# Nanobody substitutions against a glycosyl hydrolase

The target is a glycosyl hydrolase from Alphaproteobacteria, possibly a single domain of it.

Target sequence: MPLPEDETINALVSAASLPTRLYAALPSGIWESQDAGVVWSQRSSASALAVAVHPTNADHVVAVTGNGLFESRDGGANWTALARA

Starting nanobody, numbered sequentially: QVQLVESGGGLVQAGGSLRLSCAVSGRLFSNDVLGWFRQAPGKEREFVATIRVGTGITLYADSVKGRFTISRDTAKNMVFLQMNSLKIEDTALYYCAVIAFIPLPGTGKYRYRQYWGQGTQVTVSS

Modelled complex:
Amino acid sequence: MPLPEDETINALVSAASLPTRLYAALPSGIWESQDAGVVWSQRSSASALAVAVHPTNADHVVAVTGNGLFESRDGGANWTALARA
Amino acid sequence: QVQLVESGGGLVQAGGSLRLSCAVSGRLFSNDVLGWFRQAPGKEREFVATIRVGTGITLYADSVKGRFTISRDTAKNMVFLQMNSLKIEDTALYYCAVIAFIPLPGTGKYRYRQYWGQGTQVTVSS
Repeated sequence: MPLPEDETINALVSAASLPTRLYAALPSGIWESQDAGVVWSQRSSASALAVAVHPTNADHVVAVTGNGLFESRDGGANWTALARA
Repeated sequence: QVQLVESGGGLVQAGGSLRLSCAVSGRLFSNDVLGWFRQAPGKEREFVATIRVGTGITLYADSVKGRFTISRDTAKNMVFLQMNSLKIEDTALYYCAVIAFIPLPGTGKYRYRQYWGQGTQVTVSS
């Protein structure tokens, strides 16, 4: 589905190793695209302020959320807390 | 607002060539993705070729690599898709699109929009 057009994107990153892969941090959570931003999947529902992606691994993502700092190694399918708020 | 008008579609024999054009009106920003997508009957719309506006980095679907070339004329605000060695499976409605990440001034934040043309039909015959 498209990204919510009624929300502000707090952070937007593309994966250097796979430029069609995007991650966006929104109040509604972390969103991921595999097609350069046409179709998006919500990967986390925690309100997100920032996101970063590993330069050589498009599946390795770190997010800053209202619940703390989280890491995924599978493109946002599963998250592990690095530090809770 | 961004408006997009495609042209150049038509009927062509397999092995032939066709060049699609897209006239873009409105402002584009550096993180915007500009490109071509296609939809065949009964299939989902698929990515064909894109350019990141600020970097000029191009990307191609595996199915078209080596046969299709995306390019821009920045002065005329035009986007092109040169399609060579056409195959029957290239038959589709071809859309020009902008995936926009519109900056909110002074914030480092964005708003998201998609802009699509009406499409131009490409039909490849045997």

All structures and binding changes here are computed predictions, not experimental observations.

## Mutant 1: R111K

In the nanobody's CDR3, R111 rests against target E7. What does R111K do?

Prediction: The mutant is a comparable predicted binder, so the starting design remains the incumbent. K111 only grazes target residues E5 through I9. Keeping a positive charge beside this acidic stretch may be enough.

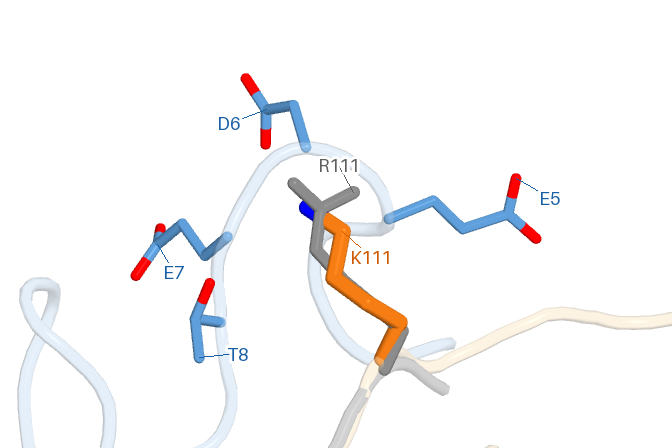
R111K beside target E5, D6, E7 and T8, with the old side chain gray, the new one orange and target residues blue. Throughout, dashed lines are the polar contacts of just the one model drawn; the discussion ignores those that don't recur across predictions.

## Mutant 2: Y112F

CDR3 residue Y112 contacts target P2 and L3, and both touches and hydrogen-bonds to W40 and G37. How does Y112F fare?

Prediction: This is a poorer predicted binder. F112 lies against target P2, L3 and E5 but loses G37 and W40, probably because the missing hydroxyl held the ring there.

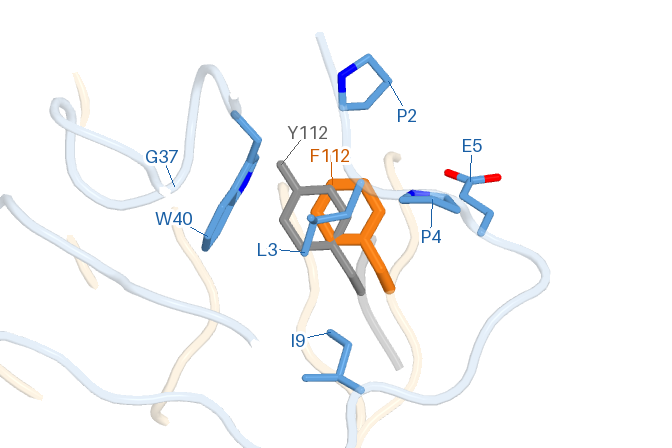
Y112F with target P2, L3, E5, G37 and W40.

## Mutant 3: Q114Y

Q114, in CDR3, hydrogen-bonds to the backbone of target V38. What follows from Q114Y?

Prediction: The mutant is a far poorer predicted binder, with no reliably modelled complex. A bulky ring may not fit where the slender glutamine does.

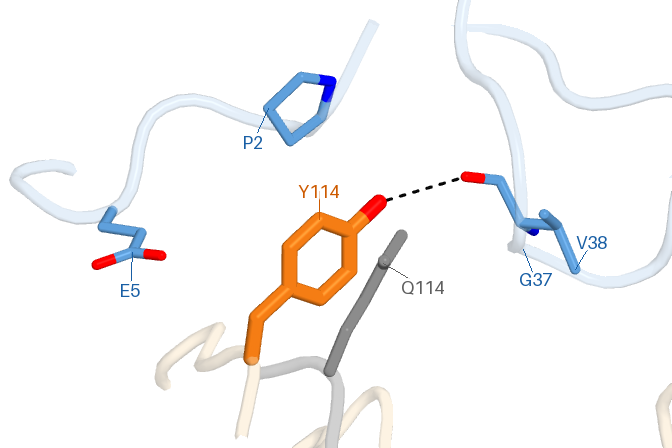
Q114Y near target P2, E5, G37 and V38.

## Mutant 4: Q114E

What if the same glutamine, with its bond to target V38, undergoes Q114E?

Prediction: Predicted binding is essentially unchanged, and the incumbent stays. E114 bonds through its backbone to target E5 instead. Nanobody N31 gains target L12 and L59 shifts from P19 to D35, while nanobody I99 and R111 lose target G37 and E7. These changes may cancel out.

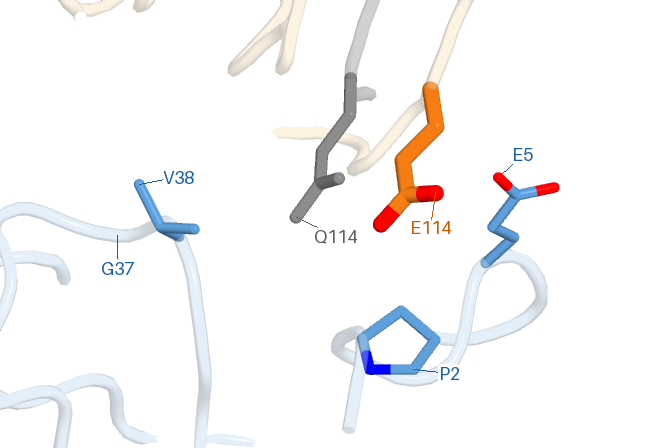
Q114E near target P2, E5, G37 and V38.

## Mutant 5: I99R and Q114K

In CDR3, I99 sits against target G37 and V38, and Q114 bonds to the V38 backbone. What do I99R and Q114K do together?

Prediction: They give a better predicted binder, which becomes the incumbent. R99 only brushes target G37 and V38, and the K114 backbone bonds to E5. Nanobody F47 and T50 gain target V38 and N31 gains L12, while L59 loses P19 and Y112 loses P2 and its G37 bond. Added positive charge may suit this acidic region, but neither substitution can be credited alone.

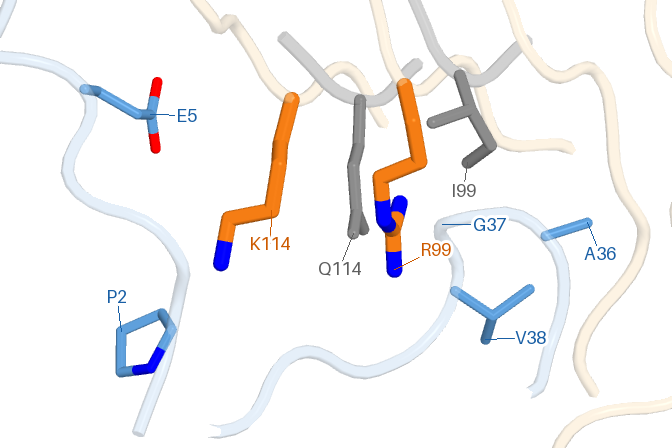
I99R and Q114K with target P2, E5, A36, G37 and V38.

## Mutant 6: R52I

CDR2 residue R52 leans on target L22. What is the effect of R52I?

Prediction: The result is a better predicted binder and the new incumbent. I52 settles against target A36. A compact hydrophobic side chain probably suits this nonpolar spot more than a long, charged one.

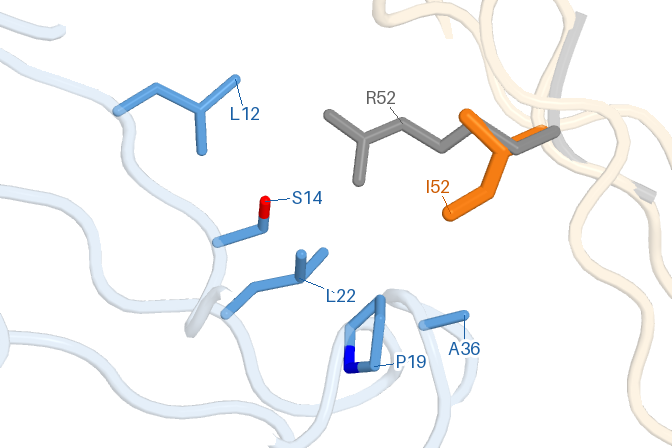
R52I among target L12, S14, P19, L22 and A36.

## Mutant 7: R111K and K114E

Nanobody R111 now lightly touches target E5, E7 and T8, and the K114 backbone bonds to E5. How does R111K with K114E compare?

Prediction: The pair makes a poorer predicted binder. E114 keeps the backbone bond and K111 skims target E7 and T8, but nanobody Y112 loses target E5. K111 and E114 were each neutral in the starting design; here, giving up a positive charge near E5 is a plausible, unisolated cause.

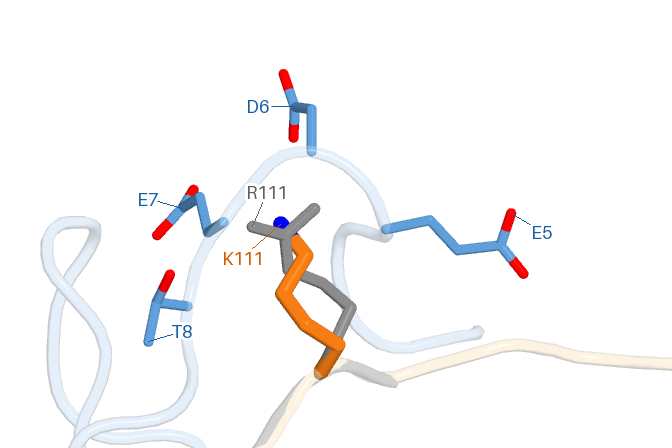
R111K beside target E5, D6, E7 and T8.

## Mutant 8: Y110Q and Y112R

In CDR3, Y110 contacts target I9 and L12 and forms a backbone-to-backbone hydrogen bond with I9, while Y112 contacts L3 and E5. What happens with Y110Q and Y112R?

Prediction: This mutant is a much poorer predicted binder, and its placement is uncertain. Replacing both rings with polar side chains probably removes hydrophobic packing, though their shares cannot be separated.

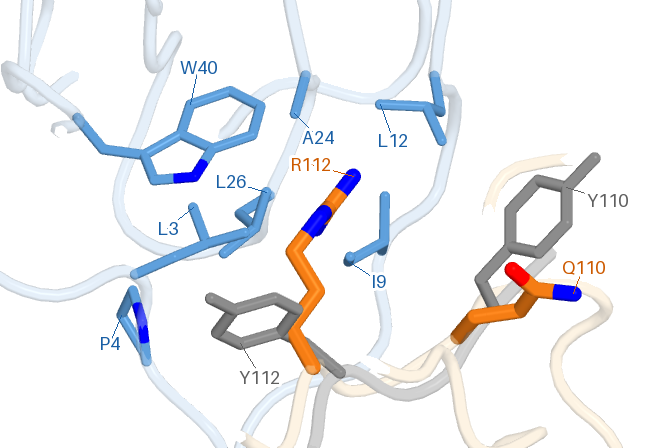
Y110Q and Y112R laid onto the earlier design's pose, near target L3, I9, L12 and W40.

## Mutant 9: R99L

In the incumbent, R99 hydrogen-bonds to the backbone of target G37 and lies against V38. What does R99L do?

Prediction: It yields a far poorer predicted binder. L99 keeps the V38 contact but loses the bond and the charge. The starting isoleucine also lacked both, so the reshaped interface may have come to depend on arginine.

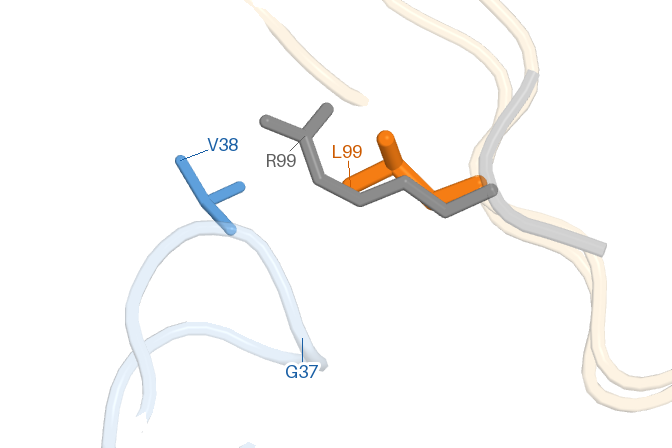
R99L beside target G37 and V38.

## Mutant 10: G108I

G108, in CDR3, makes only glancing contact with target N10. How does G108I fare?

Prediction: The mutant is a poorer predicted binder. I108 is just as loosely associated with N10, so contacts do not explain the drop. A bulky, β-branched residue may strain the loop.

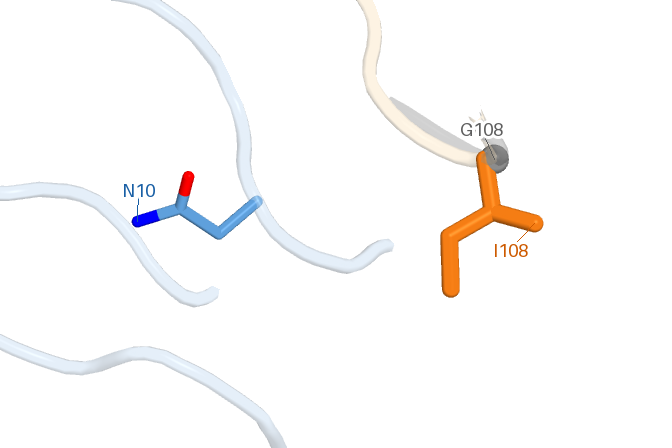
G108I near target N10.

## Mutant 11: I52L and G108N

Nanobody I52 rests on target A36, and G108 grazes N10. What comes of I52L with G108N?

Prediction: An equivalent predicted binder results, and neither substitution is kept. L52 preserves the A36 contact, and N108 still only grazes N10. Both seem tolerated, although opposing effects could be hidden.

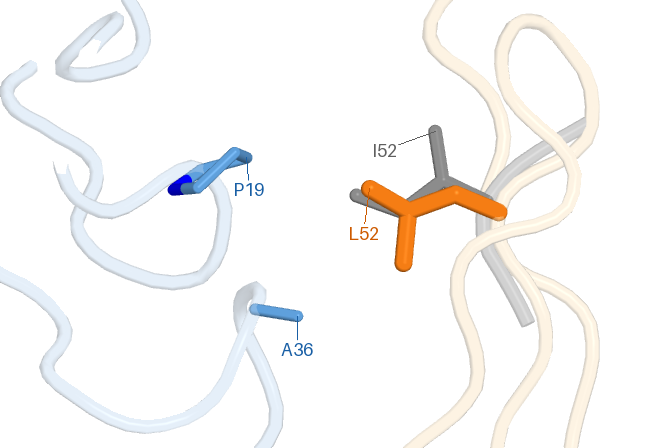
I52L with target P19 and A36.

## Mutant 12: F101G

The ring of CDR3 residue F101 nestles among target I9, L12 and W40. What is the effect of F101G?

Prediction: The mutant is a much poorer predicted binder and has no dependable modelled position. Glycine presumably leaves this hydrophobic patch uncovered and may also loosen the loop.

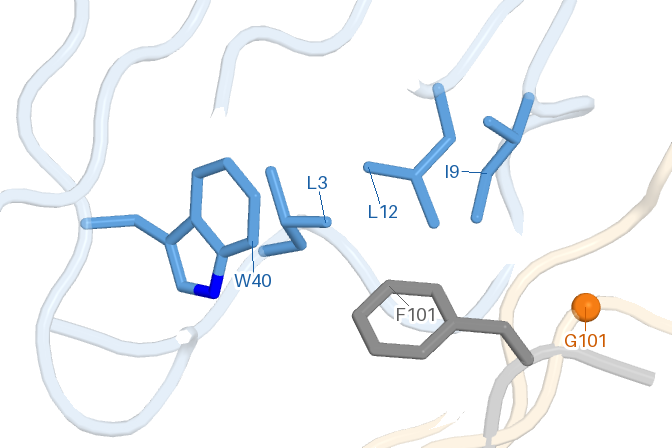
F101G among target L3, I9, L12 and W40.

## Mutant 13: L59P

CDR2 residue L59 lies against target D35. How does L59P compare?

Prediction: Proline makes this a poorer predicted binder. P59 hardly reaches target D35 and A36. Its shorter side chain may give up packing, and its constrained backbone may disturb the nanobody's strand.

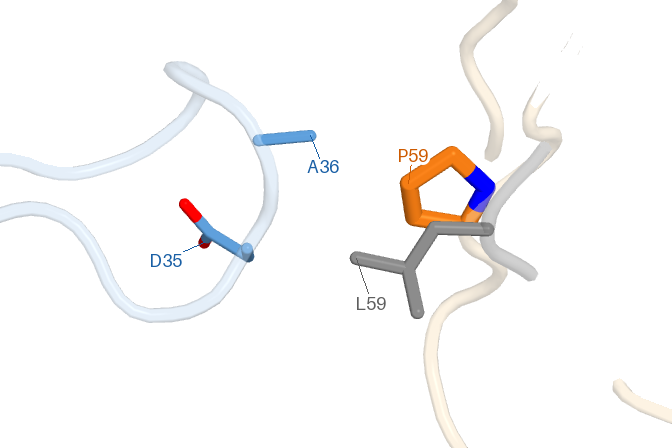
L59P near target D35 and A36.

## Mutant 14: G108A

Nanobody G108 is at the fringe of target N10. What does G108A do?

Prediction: The mutant is neither a better nor a poorer predicted binder, and glycine stays. A108 remains peripheral to N10. Alongside the asparagine and isoleucine results, this suggests the loop accepts modest side chains without profiting from them.

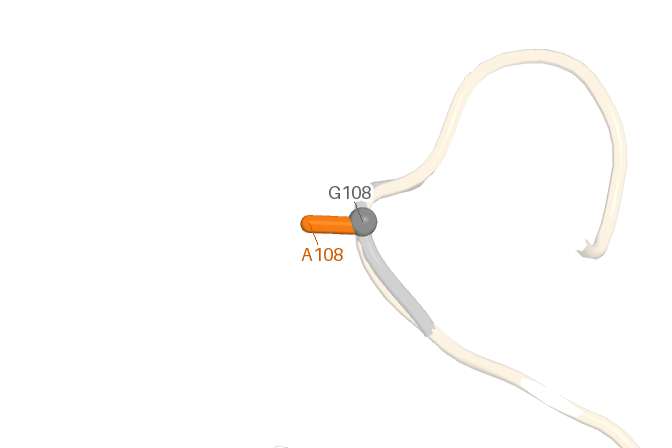
G108A, with no target residue close enough to be drawn.

## Mutant 15: V33T

In CDR1, V33 just brushes target A36. What follows from V33T?

Prediction: The mutant is a better predicted binder and takes over as the incumbent. T33 touches A36 just as lightly, so the contacts leave the gain unexplained. A hydroxyl in a side chain of similar shape might suit the local environment.

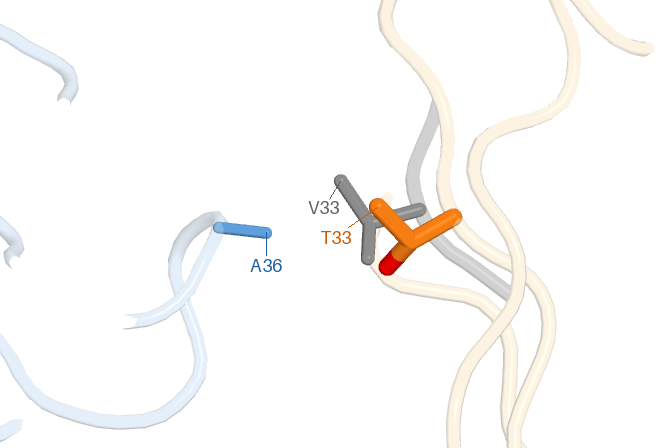
V33T near target A36.

## Mutant 16: F101L and Y112R

Nanobody F101 now contacts target L3, I9, L12 and W40, and Y112 contacts L3 and E5. How do F101L and Y112R fare together?

Prediction: They produce a far poorer predicted binder that cannot be placed with confidence. Leucine may underfill the patch, and arginine may pack badly against L3. Y112R also appears in mutant 8, so it could account for both drops, but it is never tested alone.

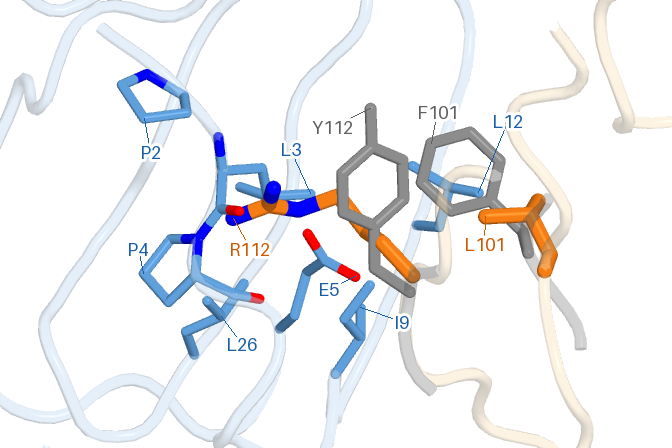
F101L and Y112R laid onto the earlier design's pose, near target L3, E5, I9 and L12.

## Mutant 17: Y110W and R111L

Nanobody Y110 pairs backbones with target I9 and contacts I9 and L12, while R111 hydrogen-bonds to the E5 backbone. What do Y110W and R111L do?

Prediction: The combination is a poorer predicted binder. W110 retains the tyrosine's interactions and adds target A11, whereas L111 loses the E5 bond and only skims E7, T8 and I9. Losing a basic residue beside the acidic loop is a plausible cause, though tryptophan may contribute.

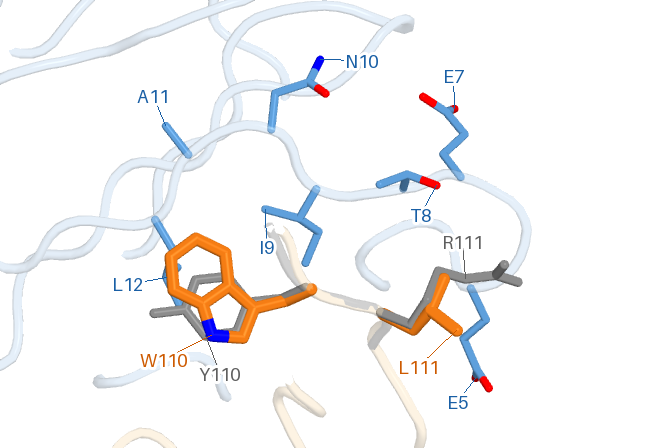
Y110W and R111L along target E5, E7, T8, I9, A11 and L12.

## The final design

Mutant 15 is the best overall, carrying V33T, R52I, I99R and Q114K. It is a far better predicted binder than the starting nanobody, with a confidently modelled interface.

Final sequence: QVQLVESGGGLVQAGGSLRLSCAVSGRLFSNDTLGWFRQAPGKEREFVATIIVGTGITLYADSVKGRFTISRDTAKNMVFLQMNSLKIEDTALYYCAVRAFIPLPGTGKYRYRKYWGQGTQVTVSS

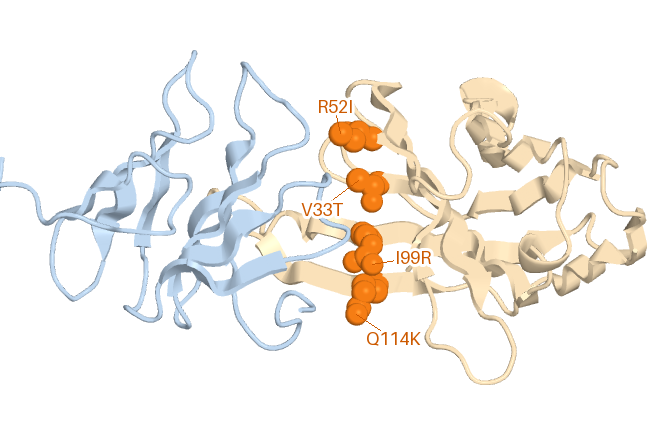
The final complex, with the target pale blue, the nanobody pale orange and side chains that differ from the start as orange spheres.

## What this target wants

The predictions favor an aromatic CDR3 over the hydrophobic patch of target L3, I9, L12 and W40. Nanobody F101 covers it, flanked by Y112 and by Y110, which pairs backbones with target I9. Nearby, nanobody K109 hydrogen-bonds to target N10.

Basic side chains are favored around this core. Nanobody R99 and R111 bond to the backbones of target G37 and E5, respectively, and K114 forms a salt bridge with E5.

Along target D35 to V38, the predictions favor nonpolar packing: nanobody L59 on D35, isoleucine or perhaps leucine at 52 on A36, and framework F37 and F47 on V38. Threonine is preferred to valine at nanobody position 33.

Substitutions the predictions disfavor are glycine at 101, leucine at 99, tyrosine at 114, isoleucine at 108, proline at 59 and, in the starting design, phenylalanine at 112. Paired substitutions that remove the CDR3 rings or reduce its positive charge also lower predicted binding.